The starting design is a helical minibinder of 89 residues, modelled against a betaproteobacterial [ribosomal protein bS18]-alanine N-acetyltransferase.

Target: MSAQLKVEPVSLRFQKLAEHQLPAVVAIESSVYAFPWTHGNFRDSLYSAYDCIGAWHGDELVGYSVTMPALEEMHLLNLAVAKHWQGRGIGATILQHLIAEAGPTKCEVIYLEVRPTNIAGLRLYARFGFRQLGLRRDYYPAVTGREDALFLGLNIKASVPHAPR

Starting design: EVVDIDKVAEKSRDAVFEENPEIKELLEEFVEEYGSLFKGIDKPFAEYFFASPFLEYLEKNGVSLEDLKPYGYIFSLYMLIVKYKRLLR

The two are predicted to dock like this:
């Protein structure tokens, strides 16, 4: 039996990111993605209609998310957990937080793109009931050529699916 | 058997533009005025950072985003920006 199946609780505080915290965000982003968002991308997200949320353990930033809410839709644009904090359920806790925050709003569906090679992400999203609605060809940069994105959706209200037709 | 999301978005874009030619004109104006700000940005980041300013531009120019809901408009408008590749040159 793997120790990875026994999750120890990690106390997290969720708070909107501020511009002075972006160096910590970029440090995590650069450490966990081969093709990270830039500092400018995160800054532009802070000054747009996007929700940029940090997950904190004490004074340490351990993960974050960026979402674009738009009427009945929420687009999960980025979700990351610091490398040394991975494998402790933090990604799931962040996603649970996003879903809980969407509940009292008019949001009915969460959409996202994910690399087919991001096995941990795929497991996380499948566990929450995300379904593949399609793909976006050559969406992601890759070392050689490009990589398709899987396009996933999660209905968060008991109603008609919002998948594209 | 797997749906190509970008092809779905192209059909939705064509429907929006056909039924709302003013939105097409606003997009062309937006690109002329602001498009250079997004030139050279990599594909998955450009579409997100272009979409939010364009949606704000629509509202400022009297387009109610609620009136576009029958087209699945938030998803489709998002994908319209992605698929209108000349905007990202």
């Amino acid at each position: 039996m793997s120790a990875q199946l026994k999750v120890e609780p990690v106390s997290l505080r969720f708070q909107k990111l501020a511009e002075h915290q972006l160096p910590a965000v970029v440090a995590i982003e650069s450490s966990v993605y081969a093709f990270p968002w830039t500092h400018g991308n995160f800054r532009d997200s802070l000054y747009s209609a996007y929700d940029c949320i940090g997950a904190w353990h004490g004074d340490e930033l351990v993960g974050y998310s960026v979402t674009m809410p738009a009427l009945e839709e929420m687009h999960l644009l980025n979700l990351a957990v610091a490398k040394h904090w991975q494998g402790r359920g933090i990604g799931a806790t962040i996603l649970q937080h996003l879903i809980a925050e969407a509940g009292p709003t008019k949001c009915e569906v969460i959409y996202l793109e994910v690399r087919p090679t991001n096995i941990a992400g795929l497991r996380l999203y499948a566990r929450f009931g995300f379904r593949q609605l399609g793909l976006r060809r050559d969406y992601y940069p890759a070392v050689t050529g490009r990589e398709d994105a899987l396009f996933l959706g999660l209905n968060i209200k008991a109603s008609v699916p919002h998948a594209p037709r | 058997e797997v749906v190509d999301i970008d092809k779905v978005a192209e059909k939705s874009r064509d429907a929006v533009f056909e039924e709302n030619p003013e939105i097409k004109e606003l997009l062309e104006e937006f690109v002329e005025e602001y498009g250079s700000l997004f030139k050279g940005i990599d594909k998955p980041f450009a579409e997100y950072f272009f979409a939010s300013p364009f949606l704000e531009y629509l509202e400022k120019n009297g387009v109610s985003l609620e009136d576009l809901k029958p087209y699945g408009y938030i998803f489709s408008l998002y994908m319209l920006i992605v698929k209108y590749k000349r905007l990202l040159r």

The binder's N-terminus lies along the target's Gly134–Arg136 strand, helix 3 sits against target Trp37, Tyr50 and Tyr139, and helices 4 and 5 cover target Met68–Glu73. All structures and outcomes here are computed, not measured.

Each variant is made from, and compared with, the best design so far, called the incumbent. Substituted residues are the binder's; the residues they touch are the target's.

## Variant 1

Phe49 in helix 3 packs against Asp44, Ser45 and Tyr50; binder Leu77 has no steady contact. Are Phe49Leu and Leu77Tyr favourable or unfavourable for binding?

Result: Neither; the prediction looks neutral. Leu49 keeps Asp44 and makes a backbone hydrogen bond to Tyr50, while Tyr77 finds no partner. The ring at 49 seems dispensable.

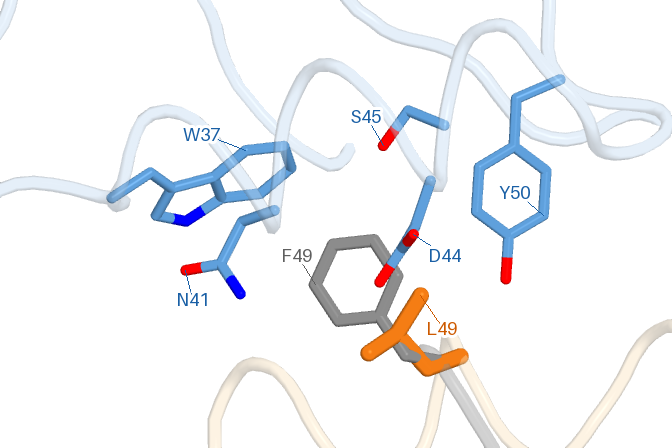
Phe49Leu (old side chain gray, new orange) near target Asp44, Ser45 and Tyr50 (blue). These views use one predicted model apiece and draw its polar contacts as dashes; a bond that most other predictions lack is treated as absent in the text.

## Variant 2

Val2 and Ile5 rest on Gly134 and Leu135, with Ile5 also touching Arg136 and Phe151. Do Val2His, Ile5Phe and Phe49Met make a weaker or stronger partner?

Result: Much weaker, the model suggests, and no reliable pose emerges. Rings may crowd the strand, but no single substitution can be blamed.

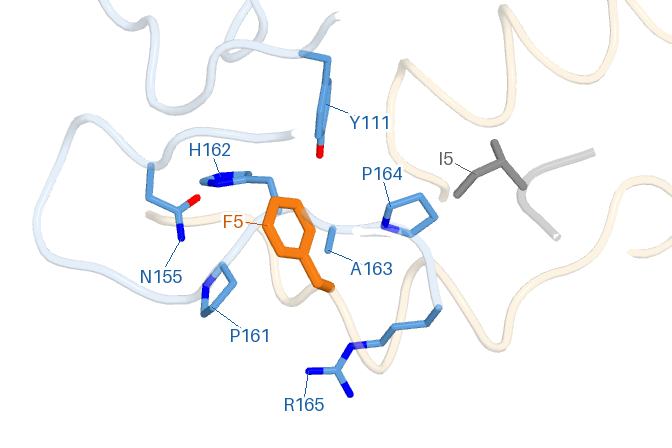
Ile5Phe, overlaid on the incumbent's pose, near target Tyr111, His162 and Pro164.

## Variant 3

Besides packing, Ile5 forms a backbone hydrogen bond with Leu135; Phe49 lies against Asp44, Ser45 and Tyr50. Would you expect Ile5Val and Phe49Leu to loosen the binder's hold?

Result: No, the predicted hold is about the same. Val5, also branched and nonpolar, keeps all of isoleucine's partners, and Leu49 behaves as before.

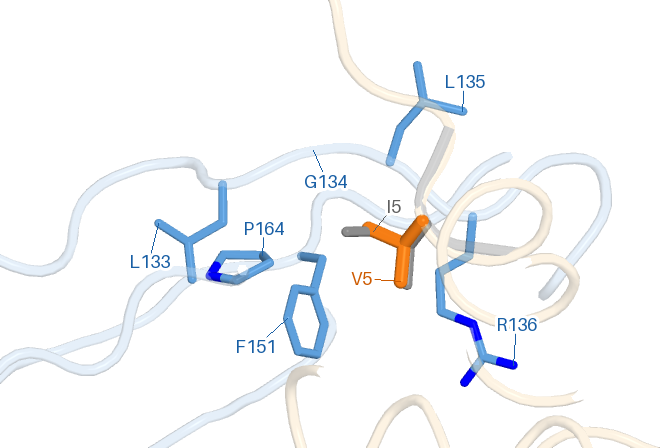
Ile5Val beside target Leu135, Arg136 and Phe151.

## Variant 4

Asp6 in helix 1 forms a salt bridge with Arg136, Phe49 packs around Asp44, and loop residue Gly72 has no steady contact. Are Asp6Ala, Phe49Tyr and Gly72Asp favourable or unfavourable?

Result: Strongly unfavourable in the model, which cannot place the binder with confidence. Alanine cannot form the salt bridge, though either other substitution could contribute.

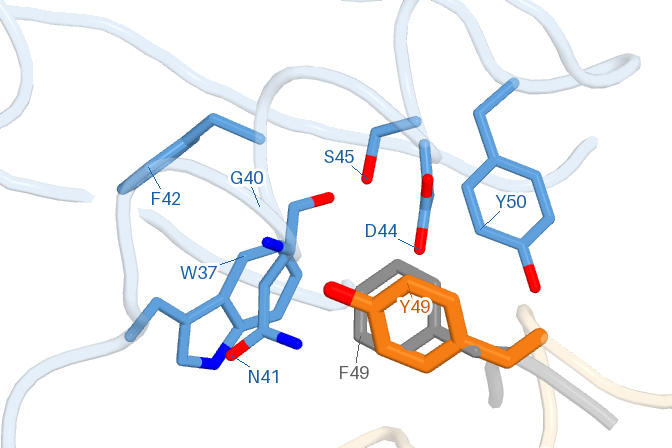
Phe49Tyr, overlaid on the incumbent's pose, near target Asn41, Asp44 and Tyr50.

## Variant 5

Val2 packs on Gly134 and Leu135; Lys43 and Leu55 in helix 3 lack steady contacts. Do Val2Ile, Lys43Arg and Leu55Met make a weaker or stronger partner?

Result: Stronger, by prediction, and this becomes the incumbent. Ile2 keeps valine's partners and Met55 grazes Met68 and Ala70. Arg43 packs on Tyr139 and hydrogen-bonds with the Arg137 backbone and with Arg146. These contacts may outweigh repulsion from nearby Arg136, although arginine's share is not isolated.

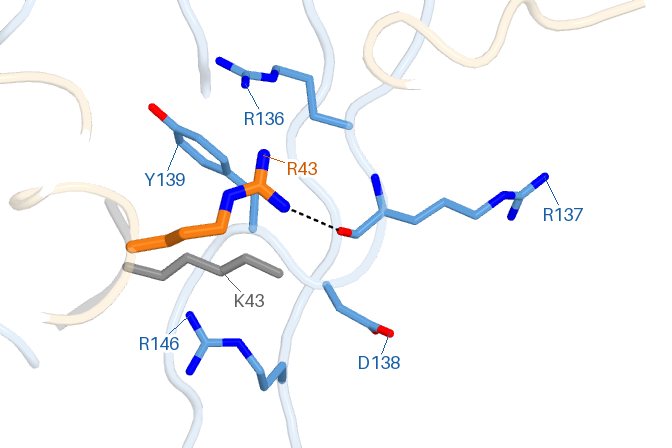
Lys43Arg beside target Arg136, Arg137, Tyr139 and Arg146.

## Variant 6

Ile5 sits on the strand and Arg43 on the Arg137 loop. Tyr48 in helix 3 packs on Trp37 and target Leu77 and hydrogen-bonds to Tyr139. Would Ile5Thr, Arg43Leu and Tyr48Phe loosen the hold?

Result: Yes, the modelled hold loosens greatly, leaving no dependable pose. Position 5 turns polar while 43 and 48 lose hydrogen-bonding groups; any of these could matter.

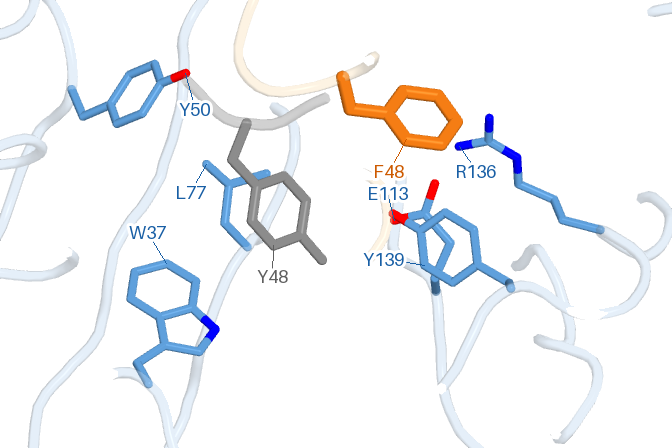
Tyr48Phe, overlaid on the incumbent's pose, near target Trp37, Glu113 and Tyr139.

## Variant 7

Glu1 has no steady contact, and Tyr73 in helix 5 packs on target Glu73 and Tyr111. Are Glu1Met and Tyr73Phe favourable or unfavourable?

Result: Neither, as computed. Met1 stays unengaged, and Phe73 trades Glu73 for Phe151, so the hydroxyl seems unnecessary.

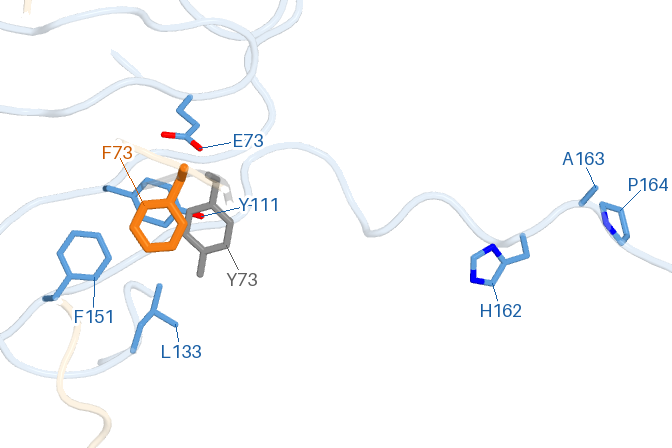
Tyr73Phe near target Glu73, Tyr111 and Phe151.

## Variant 8

Asp6 pairs with Arg136, and Tyr48 hydrogen-bonds to Tyr139. Do Asp6Gln and Tyr48Phe make a weaker or stronger partner?

Result: Far weaker, the prediction says. Uncharged Gln6 only brushes Arg136, and Phe48 keeps its packing but loses the Tyr139 bond. One or both polar links probably matter.

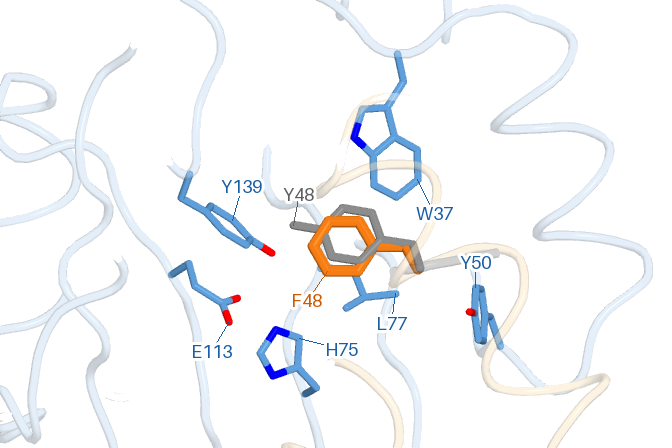
Tyr48Phe among target Trp37, Leu77 and Tyr139.

## Variant 9

Ile5 packs on the strand, Tyr48 touches Trp37 and Tyr139, and binder Leu77 now meets Met68 and His75. Would Ile5Val, Tyr48His and Leu77Phe loosen the hold?

Result: No, the computed hold is essentially unchanged. Val5 and Phe77 keep the same partners. His48 loses Trp37 but, unlike phenylalanine, preserves the Tyr139 bond, which may explain why it is tolerated.

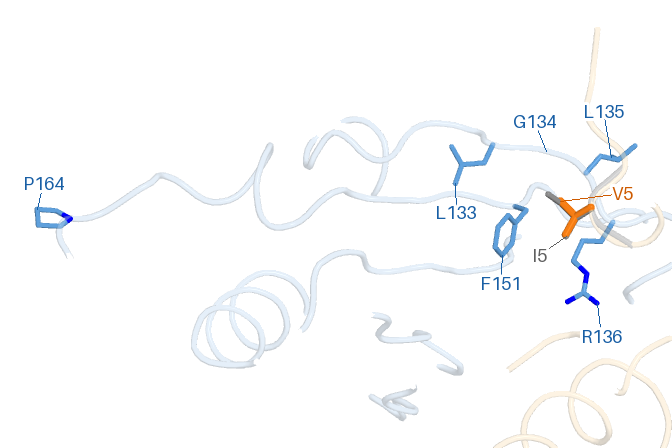
Ile5Val beside target Gly134, Leu135 and Phe151.

## Variant 10

Asp4, near the N-terminus, forms a salt bridge with Arg137, and Tyr73 packs on Glu73 and Tyr111. Are Asp4Glu and Tyr73Lys favourable or unfavourable?

Result: Neither; they look neutral in the model. Glu4 retains the charge and the bridge, and Lys73 still touches Tyr111, suggesting a permissive site.

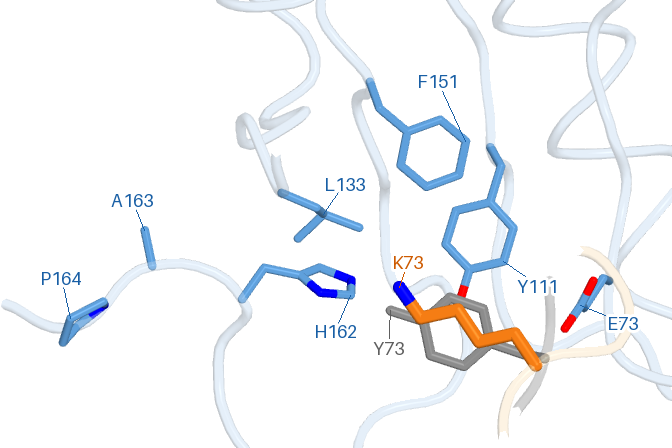
Tyr73Lys near target Glu73 and Tyr111.

## Variant 11

Tyr48 touches Trp37, target Leu77 and Tyr139; Pro53 in helix 3 and Ser76 in helix 5 lack steady contacts. Do Tyr48His, Pro53His and Ser76Ile make a weaker or stronger partner?

Result: Stronger, the model indicates, giving a new incumbent. His48 hydrogen-bonds to both Glu113 and Tyr139, His53 bonds to target Ser48, and Ile76 stays unengaged. Replacing proline may also steady the helix. Tyr48His appeared in neutral variant 9, so it may not explain the gain alone.

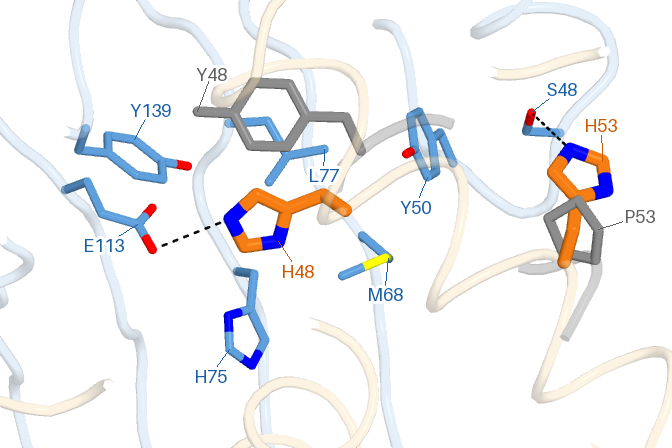
Tyr48His and Pro53His near target Ser48, Glu113 and Tyr139.

## Variant 12

Ile2 packs on Gly134 and Leu135, Asp6 pairs with Arg136, and Arg43 touches Arg137 and Tyr139. Would Ile2Glu, Asp6Gln and Arg43Asn loosen the hold?

Result: Yes, it is predicted to loosen. Glu2 keeps only Leu135, Gln6 and Asn43 have no steady partners, and binder Asp42 loses its bridge to Arg146. Every variant removing the charge at 6 has fared worse, though always alongside other substitutions.

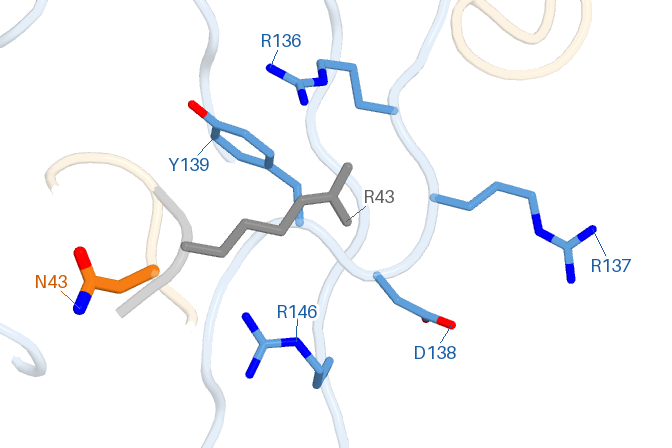
Arg43Asn beside target Arg136, Arg137 and Tyr139.

## Variant 13

Tyr73 now packs on Met68, Ala70 and His75, while binder Phe75 has no steady contact. Are Tyr73Phe and Phe75Trp favourable or unfavourable?

Result: Favourable, as modelled, and both pass into the new incumbent. Phe73 settles on Ala70 and Leu71, and the larger Trp75 reaches Pro164. Added nonpolar packing is a plausible cause. Tyr73Phe was in neutral variant 7, but with different contacts, so tryptophan cannot take sole credit.

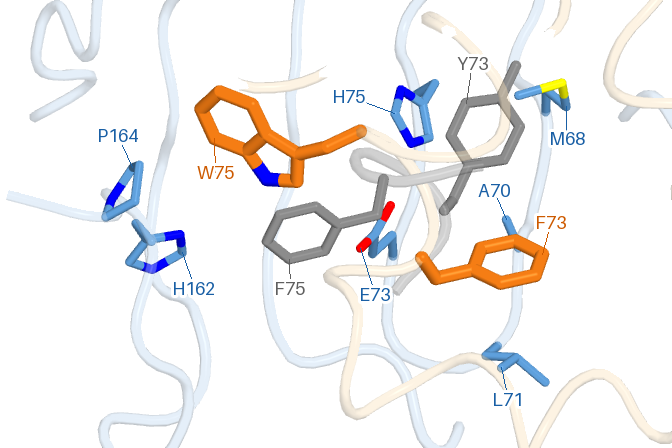
Tyr73Phe and Phe75Trp near target Ala70, Leu71 and Pro164.

## Variant 14

Loop residue Asp42 touches Pro141 and pairs with Arg146. Phe45 packs on Trp37, Asn41 and Asp44, and Tyr78 rests on Arg136 and hydrogen-bonds to His75. Do Asp42Gly, Phe45Leu and Tyr78Phe make a weaker or stronger partner?

Result: Weaker, the computation suggests. Gly42 and Phe78 lose their contacts, and Leu45 lets go of Asp44. The missing charge, hydroxyl and ring may each contribute.

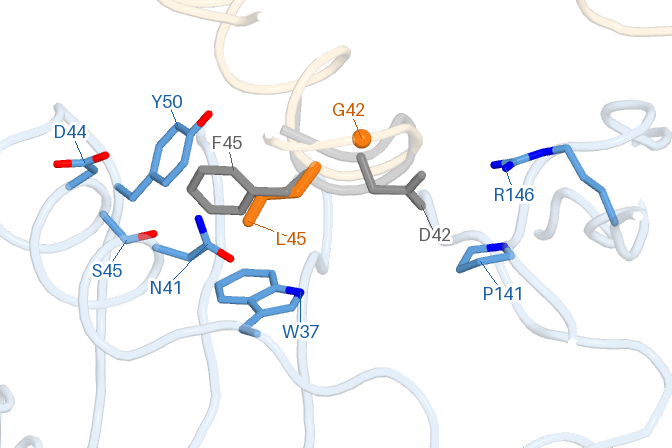
Phe45Leu and Asp42Gly near target Trp37, Asp44, Pro141 and Arg146.

## Variant 15

Val3 forms a backbone hydrogen bond with Leu135; Val16 in helix 1 has no steady contact. Would Val3Ile and Val16Leu loosen the hold?

Result: No, the predicted hold barely differs. Ile3 keeps the bond, which needs only its backbone, and Leu16 remains unengaged.

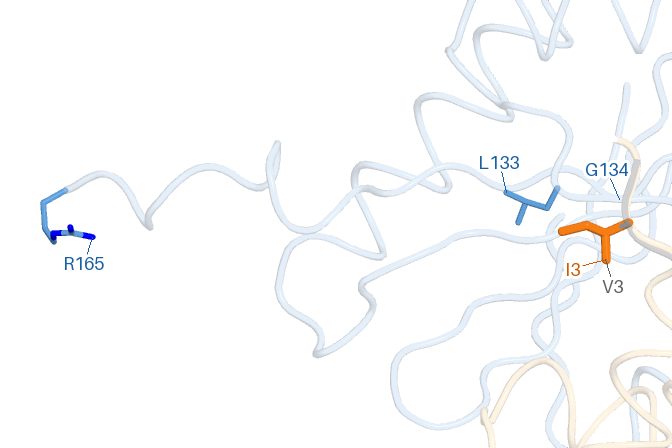
Val3Ile near target Leu133, Gly134 and Arg165.

## The design and its target

The best design overall is variant 13, carrying Val2Ile, Lys43Arg, Tyr48His, Pro53His, Leu55Met, Tyr73Phe, Phe75Trp and Ser76Ile. It is predicted to bind far better than the start, with a confidently modelled interface.

Final design: EIVDIDKVAEKSRDAVFEENPEIKELLEEFVEEYGSLFKGIDRPFAEHFFASHFMEYLEKNGVSLEDLKPYGFIWILYMLIVKYKRLLR

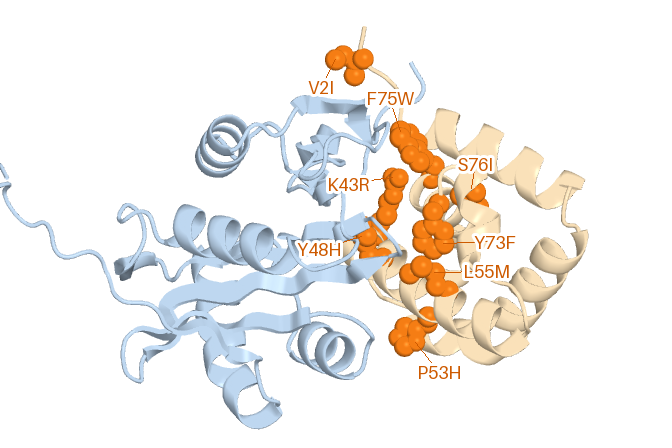
The final complex, target pale blue and binder pale orange, with changed side chains as orange spheres.

Along the target's Gly134–Arg136 strand, the predictions favour branched nonpolar side chains at binder positions 2 and 5, with backbone bonds from 3 and 5 to Leu135. The target's arginines suit acidic partners: 4 for Arg137, 6 and 47 for Arg136, and 42 for Arg146.

In helix 3, the favoured set is arginine at 43, phenylalanine at 45, a hydrogen-bonding ring at 48 and histidine at 53. His48 ends up packing on target Met68, His75 and Leu77 without its Tyr139 bond, so its precise role is uncertain. In helix 5, the predictions favour Phe73 and Trp75 for nonpolar packing and Tyr78 for bonding to target His75.

They argue against removing the charge at 6 or 42, stripping hydrogen-bonding groups from 43, 48 or 78, and placing rings or polar side chains at 2 or 5. These cautions all rest on combined substitutions, so each is an inference.